Client: The target is the bacterial UPF0102 protein KKC94_04415: MEKHEFGLWAEEQACRFLEARGMRVLERRVRFREGEIDVICEGPDGRLLFVEVKGRRSAEFGDVVESLTTQKVRRTRRAIWRWREASGDRRPGRMAFLGLELMPNKHLKFHFHDF

The starting nanobody, numbered sequentially along its chain, is: EVQLVESGGGTVQPGGSLRLSCEVSGTDFGRSVNGWDRQAPGKQRELVATITRYGRTRYADSVKGRFAISRDKDKNTVYLEMNNLKPEDTAVYYCDVWQWIGSPDHMLLSWGQGTQVTVSS

This is the structural model for those sequences.
């Protein structure tokens, strides 16, 4: 049984990645009964990005993008609706996926994909 | 291949100071983003400080006001100045660097072997 290597450190690296892309992190780990949003950020154009962060260990590597499920996407969309209701924020936005892949030899590879 | 070599660790008493160094090679240092992480035994690895190529810094709340990250482009070196050290700062400290791999959608974070910092009386 191996320790989870993508806890708080991986989340911090994900936010750092998003900031390096010119994003400003607004909120993290937003949770509602309907679902959750891992990171909410604002792009340089003022648009929102709702990011799902997923990590895997090297021994279990497959296509990290393919790890998204229809159910998870649905729950995230519900959480976005709830977040907009609570915040009053009506800026246009989109969902994105940030995959973190732990590689051999002290590397962490990031895969970004927006929808 | 990128290489990172951390140095400057050691044992100090509470309230003491240390300066960590990290020599980075095998990447375009002028375009890199750098950071320091740490991991104490039995704890999760945590991000301590970051610096962008434009000099913007960010710190973990636990070290804010005590630690300072900086870069020397001429020496391809990243520094972490640690002041007013506390026993809870005891950890292995890792230097890290970002490099772009093919597109802005793909990046690789790499780190070195680490340097031990021990704060004890």
């Amino acid at each position: 049984m191996e320790k989870h290597e993508f806890g708080l450190w991986a989340e911090e690296q994900a936010c750092r990645f998003l900031e390096a892309r010119g994003m400003r992190v607004l909120e993290r780990r937003v949770r509602f009964r309907e679902g959750e949003i891992d990171v909410i950020c604002e792009g340089p154009d003022g648009r929102l990005l709702f990011v799902e962060v997923k990590g895997r260990r090297s021994a279990e590597f497959g296509d990290v993008v393919e790890s998204l499920t229809t159910q998870k996407v649905r729950r995230t969309r519900r959480a976005i609706w709830r977040w907009r209701e609570a915040s009053g924020d009506r800026r246009p936005g989109r969902m994105a996926f940030l995959g973190l892949e732990l590689m051999p030899n002290k590397h962490l590879k990031f895969h970004f994909h927006d929808f | 291949e990128v290489q990172l070599v951390e140095s400057g660790g050691g044992t100090v008493q509470p309230g003491g100071s240390l300066r960590l160094s990290c020599e980075v090679s095998g990447t375009d240092f002028g375009r890199s983003v750098n950071g320091w992480d740490r991991q104490a035994p039995g704890k999760q690895r945590e991000l301590v400080a970051t610096i962008t190529r434009y000099g913007r810094t960010r710190y973990a709340d636990s070290v804010k006001g005590r630690f300072a990250i900086s870069r020397d482009k001429d020496k391809n070196t990243v520094y972490l100045e640690m002041n007013n050290l506390k026993p809870e700062d005891t950890a292995v400290y890792y230097c890290d660097v970002w490099q772009w791999i093919g597109s802005p959608d793909h990046m690789l974070l790499s780190w070195g072997q680490g340097t031990q910092v021990t704060v004890s009386s």

Where do they meet?

Consultant: The site spans a target helix, including W9, Q13, R16, F17, A20 and R21, and a strand running from H107 to F112. The binder's CDR3 pairs backbone to backbone with that strand, while binder R58, D96 and D105 form salt bridges with target E19, R16 and R21, respectively. Every structure and effect on binding here comes from computation, not experiment.

Client: What does V33S in the binder's CDR1 do?

Consultant: It is predicted to improve binding. Valine and serine both just graze target R16, but binder W100 gains contact with target A20, so the benefit may be indirect. This mutant becomes the baseline.

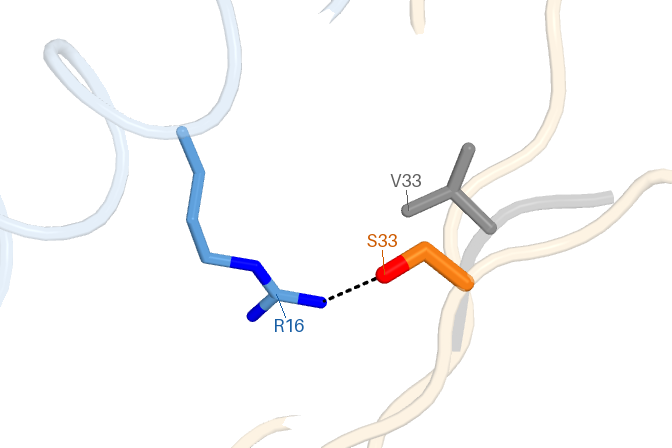
V33S near target R16, with the old side chain gray, the new one orange and target residues blue. Only one of the repeated predictions is pictured each time, with dashes for its possible hydrogen bonds; the text counts only contacts that most of the models share.

Client: And L109I in CDR3?

Consultant: That is predicted to impair binding severely. The leucine rests against target W9, Q13 and L108, and shares backbone hydrogen bonding with the last. With isoleucine, no reliable complex emerges. Branching nearer the backbone may fit poorly here.

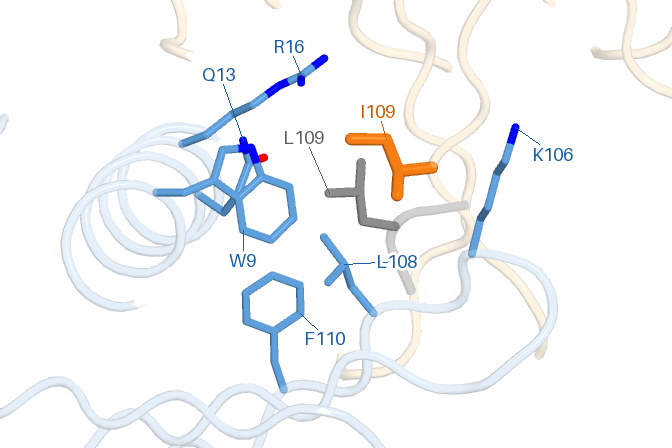
L109I beside target W9, Q13, L108 and F110.

Client: What about L109V?

Consultant: It is predicted to be strongly deleterious. Valine is shorter and may not span the gap between helix and strand, though the model is too uncertain to show its contacts.

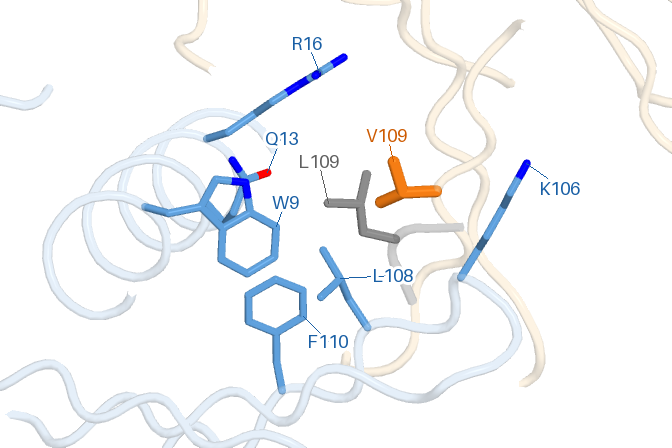
L109V with target W9, Q13, L108 and F110.

Client: And removing that side chain with L109G?

Consultant: Binding is predicted to be greatly impaired, again without a trustworthy placement. Glycine offers nothing to replace leucine's packing and may loosen the paired backbone.

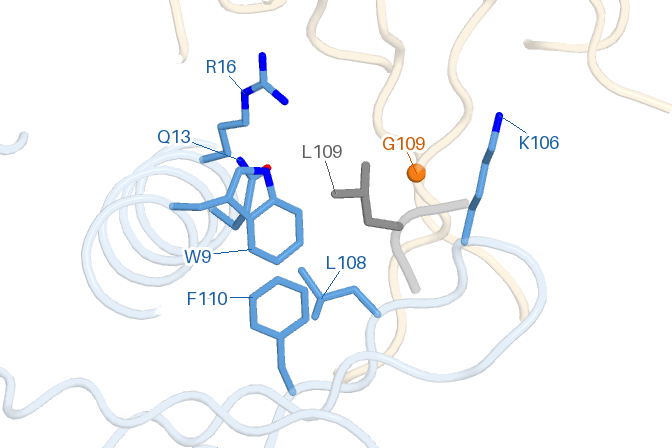
L109G among target W9, Q13, L108 and F110.

Client: How does D96W, also in CDR3, fare?

Consultant: The mutation is predicted to be highly deleterious. Aspartate forms a salt bridge with target R16, which bulky, uncharged tryptophan cannot do. The mutant's position on the target is uncertain, so lost charge and crowding are both possible causes.

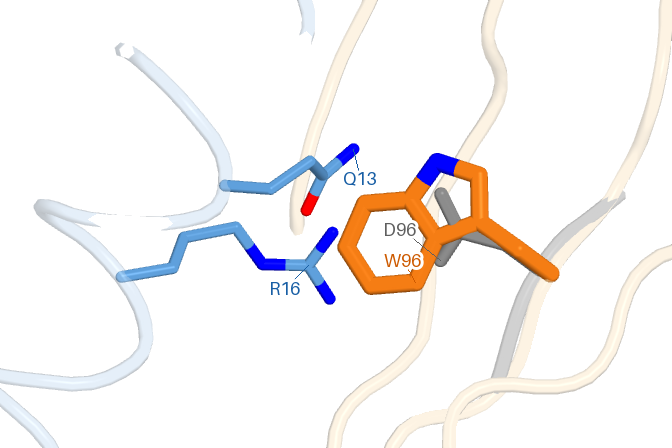
D96W laid onto the earlier design's pose, near target Q13 and R16.

Client: What happens with L108R in the binder's CDR3?

Consultant: It is predicted to impair binding. Leucine lies against target H107 and K109, whereas arginine keeps only H107, and binder W100 loses target A20. Leucine may be better shaped to meet the lysine's hydrocarbon stem.

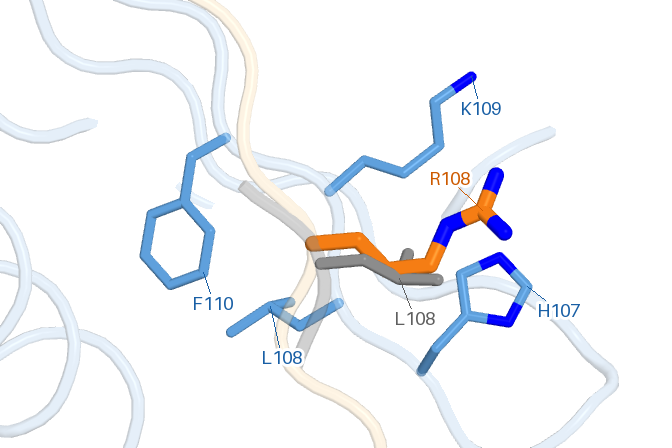
Binder L108R beside target H107 and K109.

Client: And W98L in CDR3?

Consultant: This is predicted to improve binding greatly. Tryptophan contacts target Q13, R16, F17 and F110, while leucine keeps just R16 and F110. However, binder W100 gains target R21, binder M107 gains target A20, and binder L109 gains target F110. The smaller side chain seems to let its neighbors settle closer. The baseline now carries V33S and W98L.

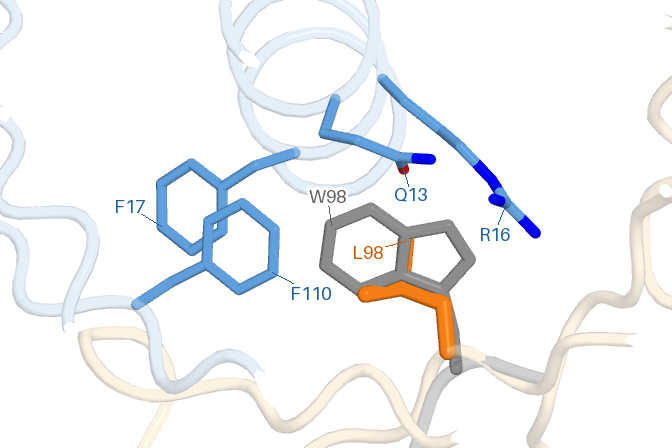
W98L with target Q13, R16, F17 and F110.

Client: What does binder L108V do on that baseline?

Consultant: It is predicted to be deleterious. Like arginine, valine retains target H107 but loses K109. Binder I101 also leaves that lysine, and binder W100 leaves target A20 and R21, suggesting that leucine helps support the loop.

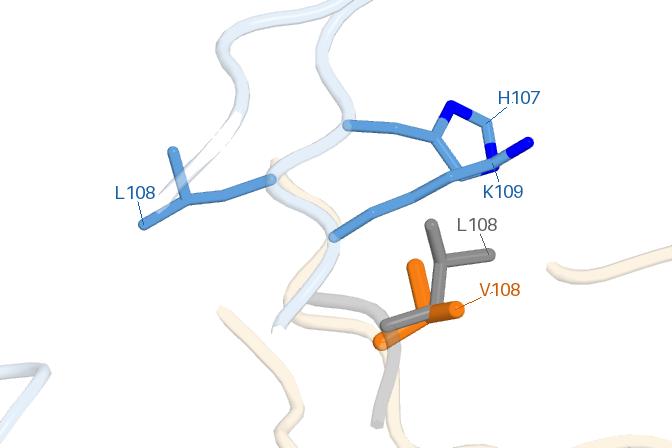
Binder L108V next to target H107 and K109.

Client: Back in CDR1, what about S33G?

Consultant: The mutation is predicted to be neutral. Glycine skims target R16 as serine does, so the hydroxyl appears dispensable. Serine stays in the baseline.

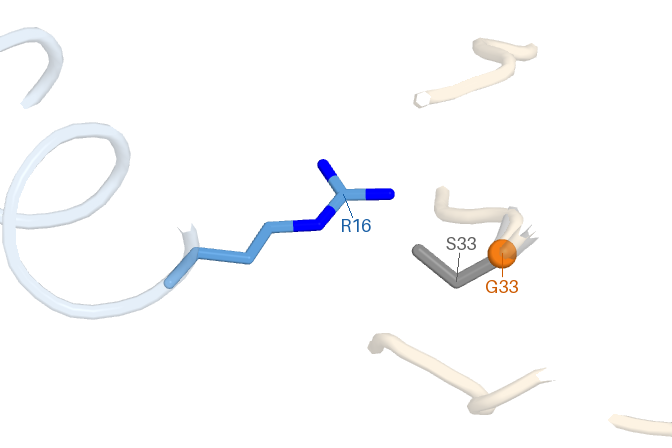
S33G near target R16.

Client: And an acid there, S33D?

Consultant: Binding is predicted to be essentially unchanged. Aspartate brushes target R16 and A20 without forming a salt bridge. Binder Q44 gains a hydrogen bond to the backbone of target H4, while binder D37 loses its packing against target W9.

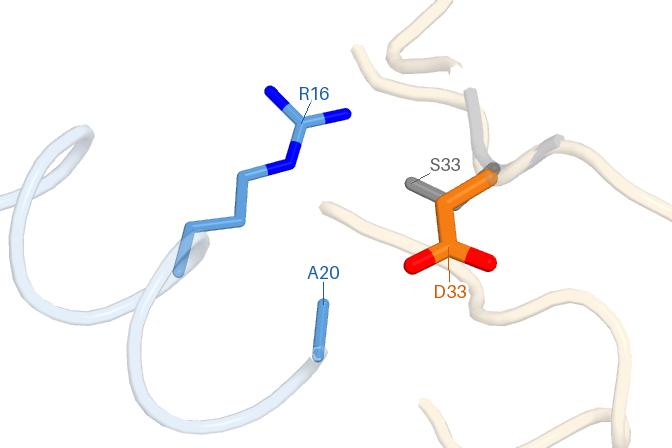
S33D near target R16 and A20.

Client: What about its neighbor, N34K?

Consultant: That is predicted to be neutral. Both residues hydrogen-bond to target R16 through their backbone, which probably explains why the side chain matters little. Asparagine stays.

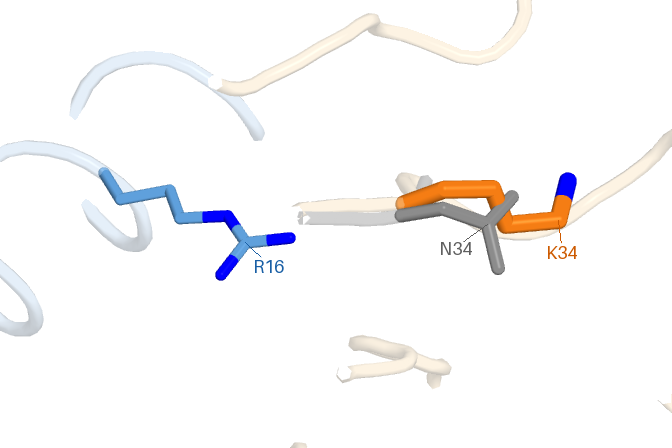
N34K beside target R16.

Client: How does the larger ring of L109F fare?

Consultant: It is predicted to impair binding sharply. Phenylalanine keeps leucine's contacts with target W9, Q13, L108 and F110, and binder R58 gains a salt bridge to target E12. But binder N34 loses its hydrogen bond to target R16, binder W100 loses target A20, and binder W111 loses target L108. The ring may nudge the surrounding interface out of place.

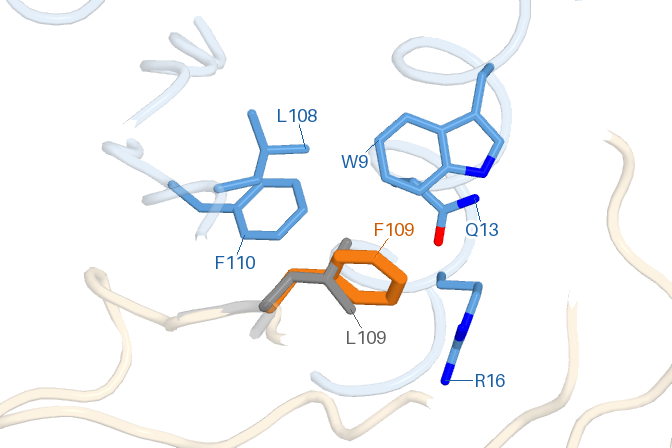
L109F among target W9, Q13, L108 and F110.

Client: And L98Y?

Consultant: The mutant is predicted to be strongly deleterious. Tyrosine keeps target R16 and F110, adds packing against F17, and hydrogen-bonds to that residue's backbone. These contacts do not explain the drop, though the tryptophan result also hints that large rings fit poorly here.

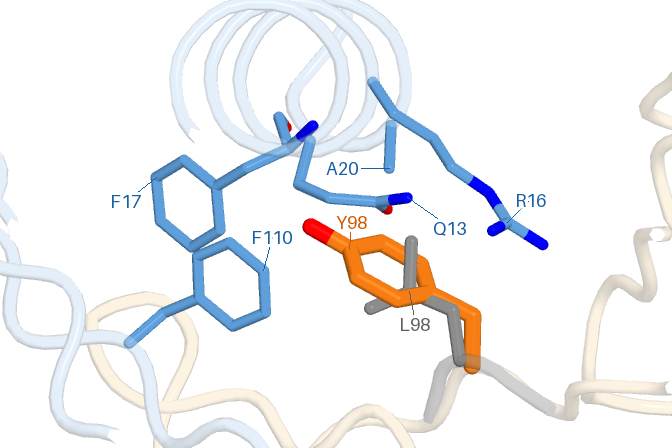
L98Y with target R16, F17 and F110.

Client: What does a positive charge do, with S33K?

Consultant: It is predicted to leave binding about the same. Lysine trades serine's faint contact with target R16 for packing against A20, and binder D37 no longer rests against target W9. The baseline stands.

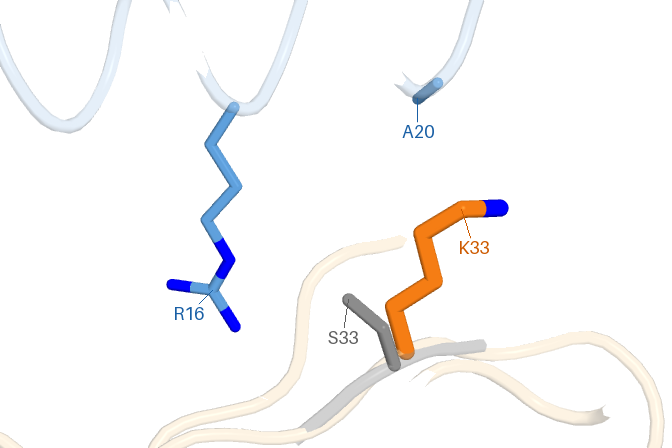
S33K near target R16 and A20.

Client: And L109V, now with leucine at binder position 98?

Consultant: It is predicted to impair binding. This time a complex is modelled: valine keeps the backbone pairing and target F110, but loses packing against target W9, Q13 and L108. Binder D37 also loses its packing against W9. Valine appears too short to fill the space.

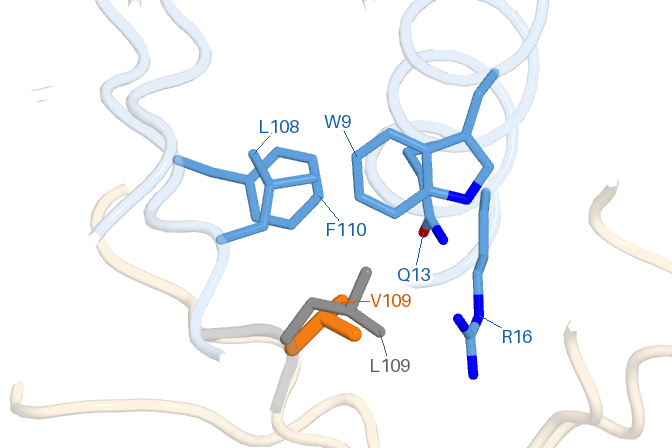
L109V beside target W9, Q13, L108 and F110.

Client: What about L98V?

Consultant: That is predicted to be deleterious. Valine still meets target R16 but no longer reaches F110. Packing also disappears between binder D37 and target W9, binder I101 and target K109, and binder M107 and target A20. Shrinking below leucine seems to leave the position underfilled.

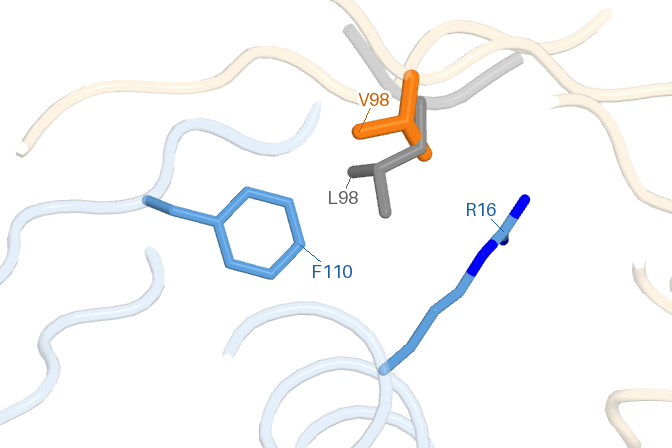
L98V with target R16 and F110.

Client: Which design is best overall?

Consultant: The one with V33S and W98L, which has a confidently modelled interface and is predicted to bind far better than the start: EVQLVESGGGTVQPGGSLRLSCEVSGTDFGRSSNGWDRQAPGKQRELVATITRYGRTRYADSVKGRFAISRDKDKNTVYLEMNNLKPEDTAVYYCDVLQWIGSPDHMLLSWGQGTQVTVSS

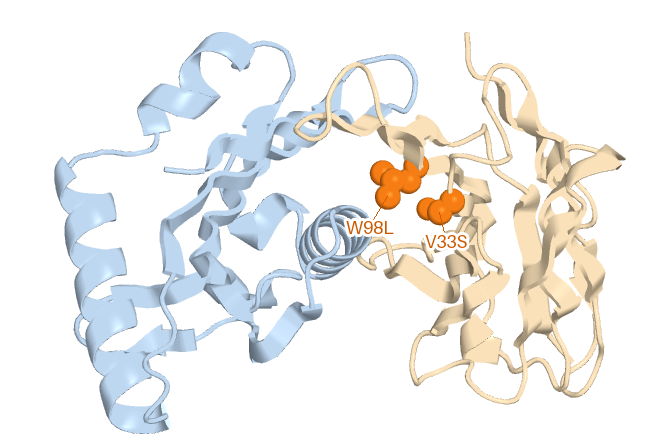
The final complex, with the target pale blue, the binder pale orange and the side chains that differ from the start as orange spheres.

Client: So what does this target want from a binder?

Consultant: The predictions favor a CDR3 that pairs with the target strand and sets well-fitted hydrophobic side chains against both strand and helix. Leucine is preferred at binder 98, touching target R16 and F110, at binder 108, along target H107 and K109, and at binder 109, among target W9, Q13, L108 and F110. Aspartate at binder 96 is worth keeping for its salt bridge with target R16. Binder D105, M107 and W111 also make modelled contacts, though their importance is untested.

CDR1 looks more forgiving: serine is favored over valine at 33, where glycine, aspartate and lysine do about as well as serine, and 34 accepts lysine. The predictions argue against large rings at binder 96, 98 and 109, valine at any of the three leucine positions, isoleucine or glycine at 109, and arginine at 108. At this site, fit appears to matter more than extra bulk or added contacts.